# Side-chain substitutions in a nanobody against a Maribellus DUF488 protein

The starting design is a nanobody (VHH) modelled against a DUF488 family protein from Maribellus. It lays its long CDR3 loop across the target, with CDR1 alongside. All structures and changes in binding described here come from computation, not measurement.

Target sequence: MIAIRRAYEQKSPDEVFSVFFDRLWPRGLKKQEAQWDLWMKEVAPSVELRKWFNHEIPRWEEFKLLYTRELKQKPQTLQELKKLELQHNQLTLVYAAKDRNHNHALVIKALLDCL

Starting nanobody: QVQLQESGGGLVQAGGSLRLSCAASERLSDNYSMGWFRQGPGKEREFAAAISLDDGSTYYADSVKGRFTISRDNDKNTVYLQMNSLKPDDTAVYYCAAVFSLLLNRAPKEKVWTYWGQGTQVTVSS

The predicted pose of the binder on its target:
Amino acid sequence: MIAIRRAYEQKSPDEVFSVFFDRLWPRGLKKQEAQWDLWMKEVAPSVELRKWFNHEIPRWEEFKLLYTRELKQKPQTLQELKKLELQHNQLTLVYAAKDRNHNHALVIKALLDCL
Amino acid sequence: QVQLQESGGGLVQAGGSLRLSCAASERLSDNYSMGWFRQGPGKEREFAAAISLDDGSTYYADSVKGRFTISRDNDKNTVYLQMNSLKPDDTAVYYCAAVFSLLLNRAPKEKVWTYWGQGTQVTVSS
């Protein structure tokens, strides 16, 4: 089972294992106090794709396609995330963006749910 | 998939030294971290040392800090645990572990590790 939450939210009581996967560390949080288990910045969109998207909603549909292509070029990354989900029967994807409906965690979840 | 093989365990007198090796079945990228856990007789498996392969940052349990040193070869296929000033309490099966992730700046919990070796016995006699 795959869940999603923001880095700044309190983790749910149902959360078993969580991975933060933005390229940059969230402002105002110390690493030793983080409410997640691992940081996998390799999963994040490329710097170029993130800058191009710039959280602009009209670009969201194209962002999903482009980021999906980036993730498919990194099959080891998706396989490692799937192994963690299977190992714990649960995986929470943690992201920093404010927009809950237009962020890269949704793309990763869709791909992992198809595996 | 990644398979890990420990070597270098054995019997040593208190105050002595041993060097453990952990060989990965394939070259690991900078996105991995590797570490050592140990399980003494009748005890739970506990963290000993870890290294991030990206920048070589190391982390140690308080019980081994200053006596144990984790290091890696330049090819990142092998990590080592140099154990100096060994005590009988260091007697344990030592396990190598790996994960495709960066470590947080704290002692990593057992649950974060995906790959585990079979273990090598270290026995420290008084």
């Amino acid at each position: 089972m795959i869940a999603i939450r923001r880095a700044y939210e309190q983790k749910s009581p149902d959360e078993v294992f969580s991975v933060f996967f933005d390229r940059l560390w969230p402002r105002g949080l110390k690493k030793q106090e983080a409410q997640w288990d691992l940081w996998m910045k390799e999963v994040a969109p490329s710097v170029e794709l993130r800058k191009w998207f710039n959280h602009e909603i009209p670009r969201w549909e194209e962002f999903k396609l482009l980021y999906t292509r980036e993730l498919k070029q990194k099959p080891q990354t998706l396989q490692e995330l799937k192994k963690l989900e299977l190992q714990h029967n649960q995986l929470t994807l943690v992201y920093a963006a404010k927009d809950r409906n237009h962020n890269h965690a949704l793309v990763i979840k869709a791909l992992l749910d198809c595996l | 998939q990644v398979q890990l093989q420990e070597s270098g365990g054995g019997l040593v007198q208190a105050g002595g030294s041993l060097r453990l090796s952990c060989a990965a079945s394939e070259r690991l990228s900078d996105n991995y971290s590797m570490g050592w856990f140990r399980q003494g007789p009748g005890k739970e498996r506990e963290f000993a040392a870890a290294i991030s392969l990206d920048d070589g940052s190391t982390y140690y349990a308080d019980s081994v800090k200053g006596r144990f040193t984790i290091s890696r070869d330049n090819d990142k296929n092998t990590v080592y645990l140099q154990m100096n000033s060994l005590k009988p309490d260091d007697t344990a099966v030592y396990y190598c572990a790996a994960v495709f992730s960066l470590l947080l700046n704290r002692a990593p919990k057992e649950k974060v590790w995906t790959y585990w070796g079979q273990g090598t016995q270290v026995t420290v006699s008084s």

Numbering runs sequentially along each chain and follows no antibody scheme. In CDR3, Leu102 forms a backbone-to-backbone hydrogen bond with target Trp39, Leu104 rests against target Trp25 and Trp36, and Arg106 hydrogen-bonds to the target's main chain. Binder Tyr32, Phe100 and Tyr115 gather around the target helix bearing Glu80.

Each step makes one substitution in the template, meaning the best design so far.

## Step 1: Leu104→Lys

Leu104 in CDR3 lies against target Trp25, Trp36 and Asp37. If it were replaced by lysine, binding would probably be compromised, so the template keeps leucine.

The variant cannot be placed reliably on the target. A likely explanation is that a charge is costly to bury beside the tryptophans, even with an aspartate nearby.

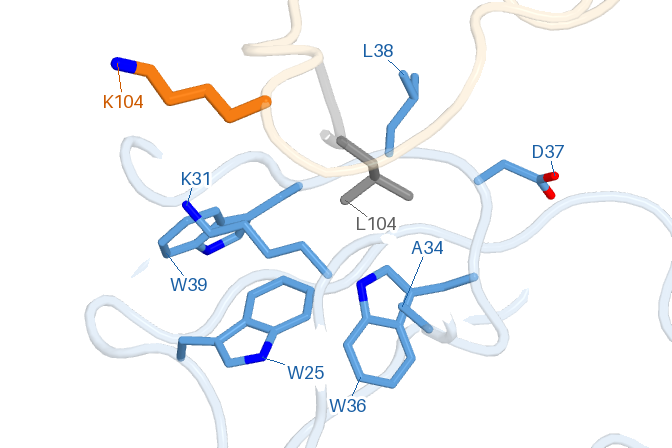
Leu104→Lys laid onto the template's pose near target Trp25, Trp36 and Asp37, with the old side chain gray, the new one orange and target residues blue. The close-ups each come from a single predicted structure, whose polar contacts are dashed; only those that persist from model to model count as bonds in the text.

## Step 2: Asn105→Leu

The neighboring Asn105 touches target Lys31. In this binder, leucine at that position is not predicted to alter binding, and it is not adopted.

Leucine meets the same lysine, while binder Leu104 slips away from the target tryptophans. Position 105 does not seem to need its amide group.

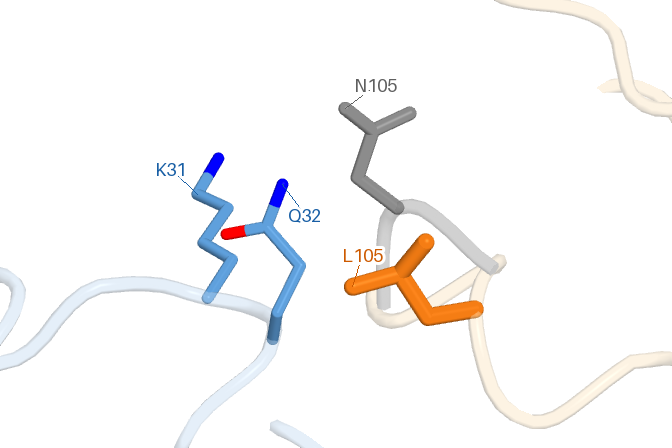
Asn105→Leu beside target Lys31 and Gln32.

## Step 3: Tyr115→Met

Tyr115, at the end of CDR3, hydrogen-bonds to target Glu80 and Lys83 and leans on the glutamate. As I read the prediction, methionine here is a loss for binding. Tyrosine stays.

No dependable bound arrangement emerges. Methionine has neither a rigid ring nor a side-chain hydrogen-bond donor, and either could matter against this charged helix.

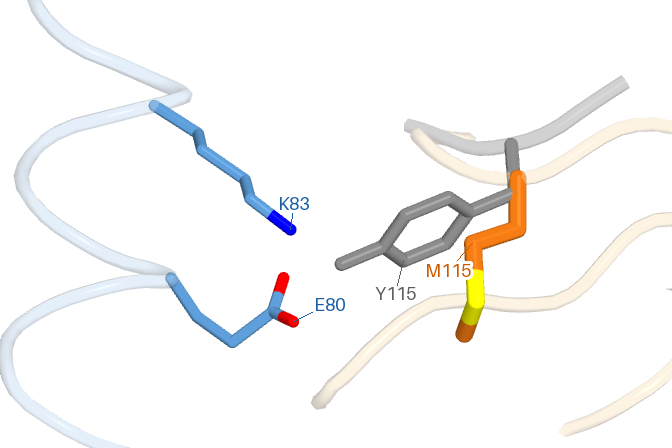
Tyr115→Met with target Glu80 and Lys83.

## Step 4: Val99→Phe

Val99 in CDR3 only grazes target Leu38. Binding-wise, the phenylalanine variant is predicted to be impaired, and valine is retained.

The variant's placement is uncertain, so its contacts offer no explanation. The ring may crowd the interface or reshape the loop, since a light contact does not guarantee spare room.

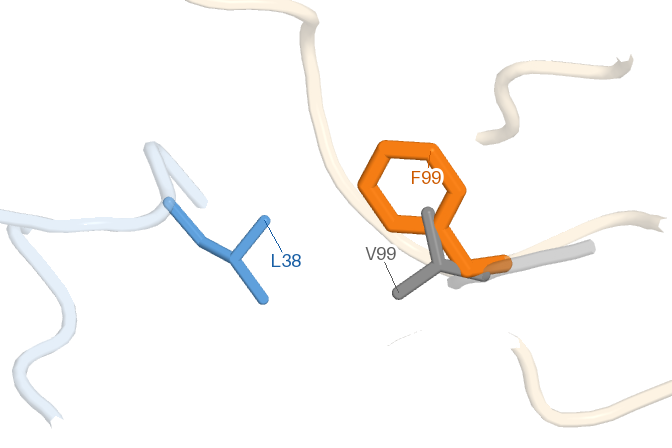
Val99→Phe next to target Leu38.

## Step 5: Phe100→Tyr

Phe100 in CDR3 sits against target Thr77 and Glu80. Judged against the template, the tyrosine variant's predicted hold is firmer, and Tyr100 is carried forward.

The ring keeps those contacts and also reaches target Gln76, although binder Arg106 no longer rests on target Gln32. Adding a hydroxyl plausibly suits this polar helix face while preserving the aromatic shape.

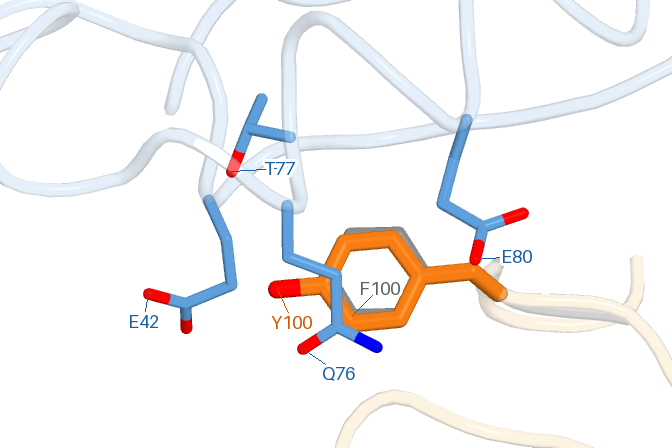
Phe100→Tyr among target Gln76, Thr77 and Glu80.

## Step 6: Tyr115→Thr

Binder Tyr115 still hydrogen-bonds to target Glu80 and Lys83. If threonine took its place, binding would be expected to suffer, so the template stands.

Modelling gives no trustworthy complex. Threonine has a hydroxyl too, but probably holds it too close to the backbone to reach tyrosine's partners.

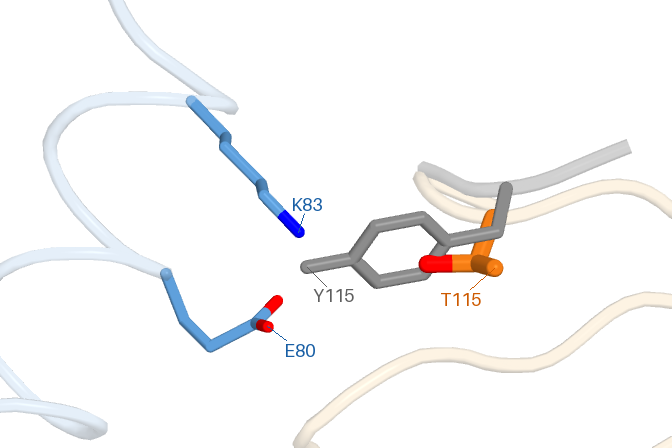
Tyr115→Thr with target Glu80 and Lys83.

## Step 7: Leu102→Met

Leu102 in CDR3 pairs its backbone with that of target Trp39 and touches target Lys41. In this binder, methionine leaves computed binding about the same. Leucine stays.

Both interactions persist. The hydrogen bond belongs to the main chain, and a hydrophobic side chain of similar size apparently supplies equivalent packing.

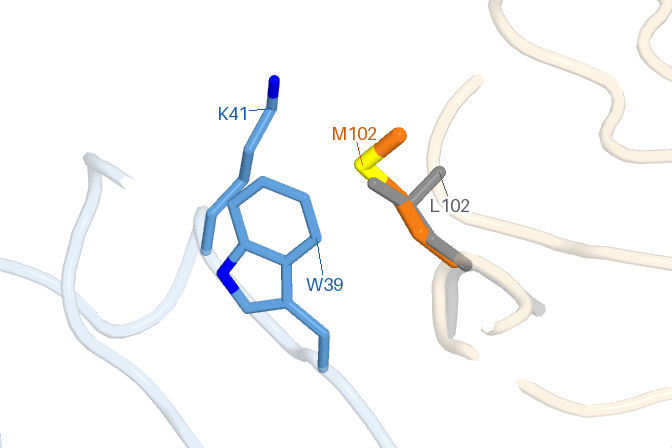
Leu102→Met beside target Trp39 and Lys41.

## Step 8: Leu104→Arg

This substitution puts arginine where binder Leu104 meets target Trp25, Trp36 and Asp37. The way I see it, the result is a predicted loss for binding, and leucine remains.

As with lysine, no convincing pose is found. Positive side chains can interact well with aromatic rings and carboxylates, but this site appears to prefer an uncharged, compact one.

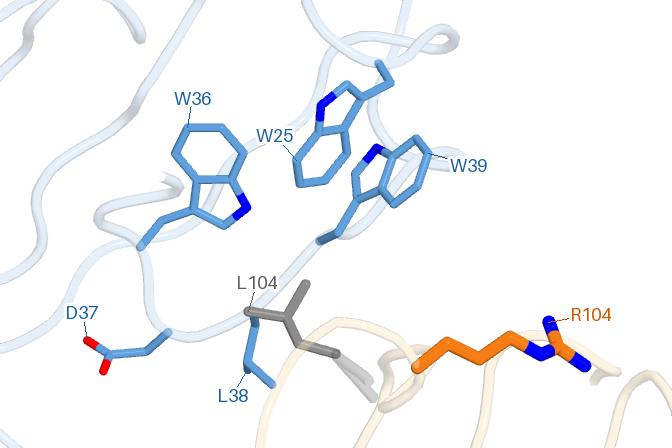
Leu104→Arg near target Trp25, Trp36 and Asp37.

## Step 9: Tyr32→Trp

Tyr32 in CDR1 hydrogen-bonds to target Gln76 and Glu80 and lies against the glutamine. In terms of predicted binding, the tryptophan variant is improved, and it becomes the template.

Trp32 itself only brushes those residues. Nearby, binder Ser29 gains a hydrogen bond to target Glu42, and binder Asn31 meets target Met40 and bonds to the backbone of target Lys41. Binder Ser101 and Lys111 lose some contacts. The benefit may come from CDR1 settling differently, as the new ring's own contacts do not explain it.

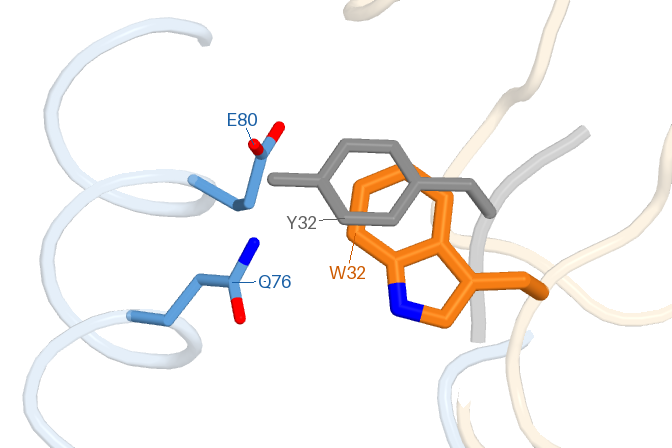
Tyr32→Trp with target Gln76 and Glu80.

## Step 10: Ser101→Gly

Ser101 in CDR3 touches target Leu38 and hydrogen-bonds to the backbone of target Trp39. Compared with the template, the glycine variant's modelled hold is far firmer. Gly101 is carried forward.

Glycine makes little contact itself, and the CDR1 contacts gained in the previous step disappear. However, binder Trp32, Val99 and Asn105 now settle against target Glu80, Leu38 and Gln32, respectively. Removing the side chain, or allowing backbone angles that serine resists, may let the surrounding residues fit more closely.

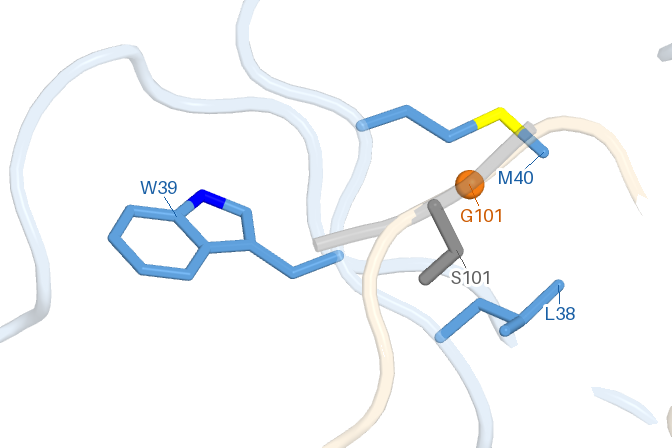
Ser101→Gly alongside target Leu38, Trp39 and Met40.

## Step 11: Val112→Thr

Val112 in CDR3 rests on target Leu38. If it became threonine, binding would probably be untouched, and the template keeps valine.

Threonine contacts target Phe17 as well as Leu38. Elsewhere, binder Asp54 gains a salt bridge to target Lys41, while binder Arg106 loses some hydrogen bonds. Threonine's branched shape resembles valine's, which likely preserves the fit.

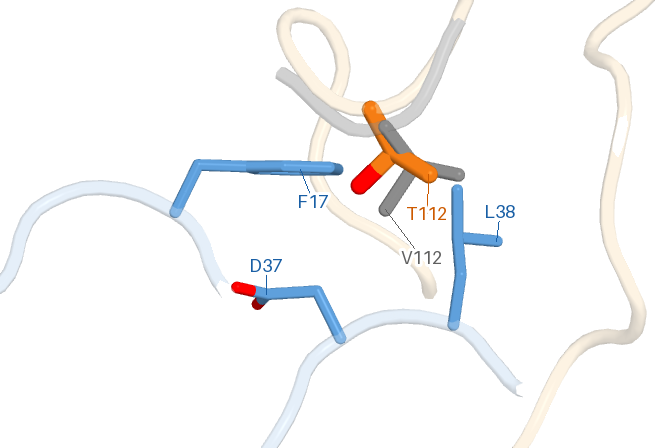
Val112→Thr near target Phe17, Asp37 and Leu38.

## Step 12: Asn105→Lys

Binder Asn105 now lies against target Lys31 and Gln32. In this nanobody, lysine makes no clear difference to predicted binding and is not taken up.

The new side chain keeps only the contact with target Lys31. Since hydrophobic and charged replacements are both tolerated, the position is probably fairly exposed to solvent.

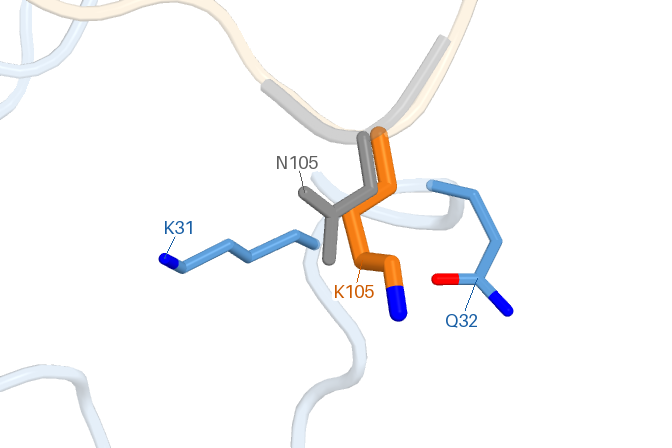
Asn105→Lys beside target Lys31 and Gln32.

## Step 13: Val112→Ala

Alanine trims back binder Val112, which contacts target Leu38. I read the computed outcome as a loss for binding, so valine stays.

Ala112 touches target Phe17 but loses Leu38, and binder Arg106 and Lys111 shed contacts. The salt bridge from binder Asp54 appears again without making up the difference. Taken with threonine, this suggests that the position needs enough bulk to reach target Leu38.

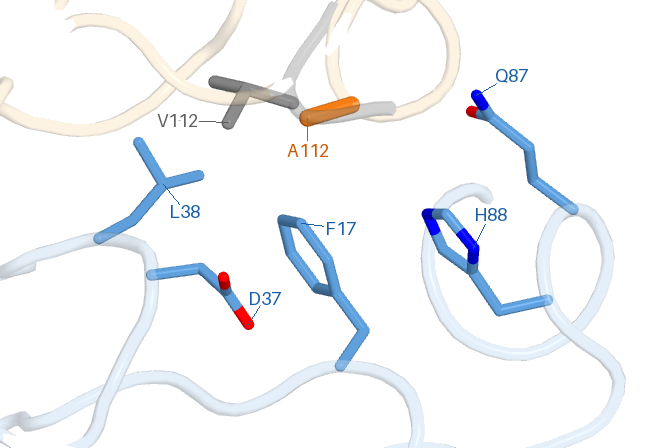
Val112→Ala among target Phe17, Leu38 and His88.

## Step 14: Leu104→Val

Valine shortens binder Leu104 where it meets target Trp25, Trp36 and Asp37. Binding-wise, the variant is predicted to be essentially unchanged, and the template keeps leucine.

Val104 leaves the tryptophans and sits against target Asp37 and Leu38, while binder Asn105 and Arg106 give up contacts. Touching the tryptophans thus seems dispensable. The trouble with lysine and arginine more likely lies in their charge or length.

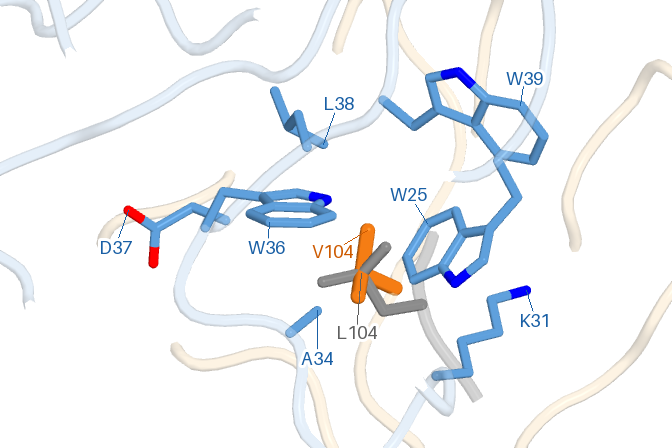
Leu104→Val near target Trp25, Trp36, Asp37 and Leu38.

## Step 15: Tyr100→Lys

Binder Tyr100 now contacts target Met40, Thr77 and Glu80, with a hydrogen bond to the threonine. Judged against the template, the lysine variant's computed hold is looser. Tyrosine is retained.

Lysine keeps the interactions with target Thr77 and Glu80 and adds a salt bridge to Glu42, but loses Met40. Binder Asn105 and Arg106 also lose contacts with target Gln32. The charge pair apparently cannot replace the broad packing of a ring.

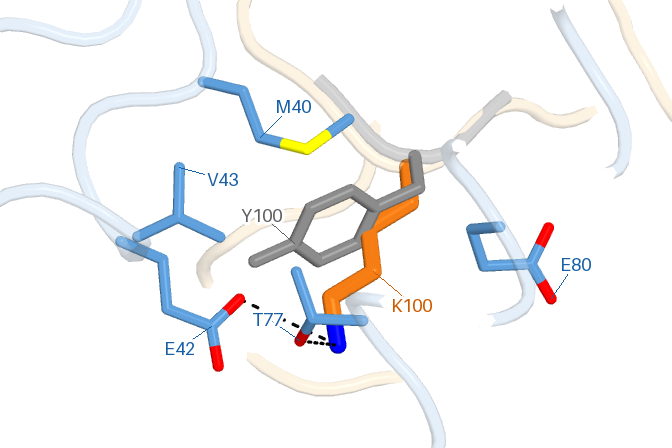
Tyr100→Lys among target Met40, Glu42, Thr77 and Glu80.

## Step 16: Asn31→Met

Asn31 in CDR1 touches target Glu42. If methionine were substituted, binding would be expected to stay much the same, so asparagine remains.

Met31 reaches target Lys41 as well as Glu42, while binder Asn105 parts from target Gln32. Extra contact with a flexible, charged side chain probably adds little.

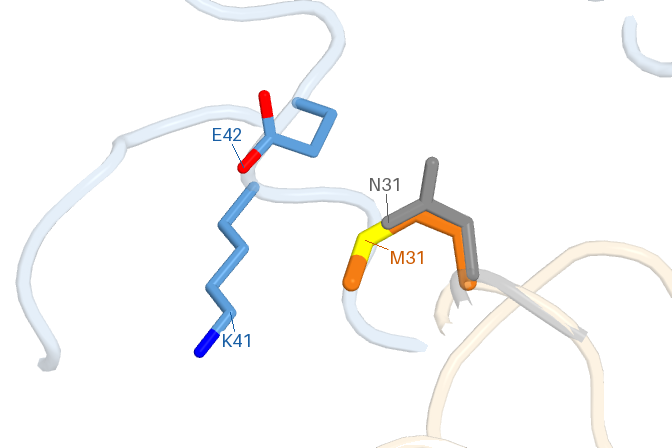
Asn31→Met beside target Lys41 and Glu42.

## Step 17: Lys111→Ser

Lys111 in CDR3 forms a salt bridge with target Asp37, bonds to the backbone of target Val16 and lies against target Phe17 and His88. It also sits near the like charge of target Lys11. In this binder, serine is predicted to leave binding about level, and it is not adopted.

Ser111 keeps only the main-chain hydrogen bonds to target Gln87 and His88. Binder Val112 now meets target Phe17, and binder Thr114 bonds to target Gln87. These gains and the relief of charge repulsion may offset what is lost.

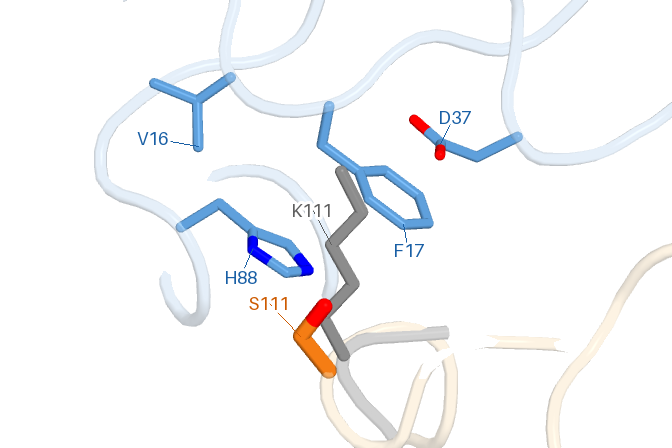
Lys111→Ser with target Val16, Phe17, Asp37 and His88.

## Step 18: Tyr115→Trp

Tryptophan enlarges binder Tyr115, the hydrogen-bond partner of target Glu80 and Lys83. As I see the prediction, this is a non-event for binding, and tyrosine stays.

Trp115 still hydrogen-bonds to the glutamate and lies against both residues. Unlike methionine or threonine, it combines a ring with a far-reaching donor, which may be what this position requires.

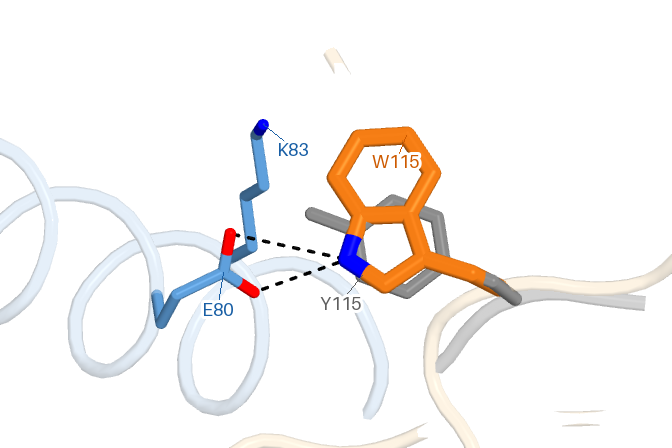
Tyr115→Trp with target Glu80 and Lys83.

## The final design: Tyr32→Trp, Phe100→Tyr and Ser101→Gly

The best design is the template from step 10. It is predicted to bind far better than the starting nanobody, and its interface is modelled with confidence.

Final nanobody: QVQLQESGGGLVQAGGSLRLSCAASERLSDNWSMGWFRQGPGKEREFAAAISLDDGSTYYADSVKGRFTISRDNDKNTVYLQMNSLKPDDTAVYYCAAVYGLLLNRAPKEKVWTYWGQGTQVTVSS

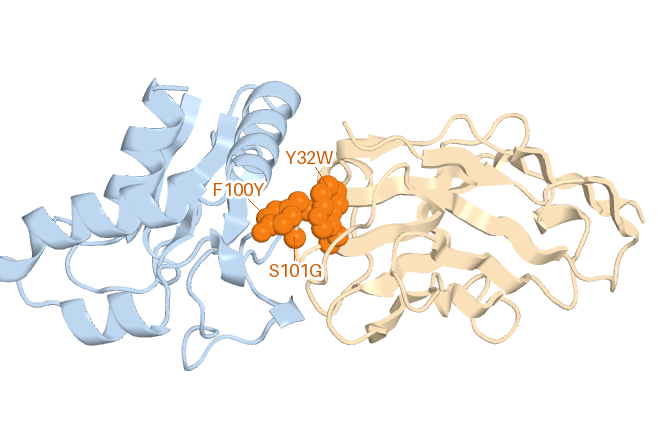
The whole final complex, with the target pale blue, the binder pale orange and the side chains that differ from the start as orange spheres.

## What this target wants from a binder

The predictions favor aromatic side chains around the target's Glu80 helix: tryptophan at binder position 32, tyrosine at 100, and tyrosine or tryptophan at 115. Lysine at 100 and methionine or threonine at 115 are best avoided.

Along target Trp36 to Met40, they favor compact, uncharged residues. Glycine at binder position 101 gives the largest predicted gain, next to the backbone pairing of binder Leu102 with target Trp39. In the binder, position 104 accepts leucine or valine but disfavors lysine and arginine. Size appears to matter around target Leu38, where phenylalanine seems too large for binder position 99 and alanine too small for 112, and valine serves at both.

Binder Arg106 hydrogen-bonds to the target backbone in both the starting and final designs, though no substitution tests its importance. Binder positions 31, 102, 105 and 111 tolerate the replacements tried without predicted benefit. Overall, the models appear to favor a close fit of the loops over any single added salt bridge.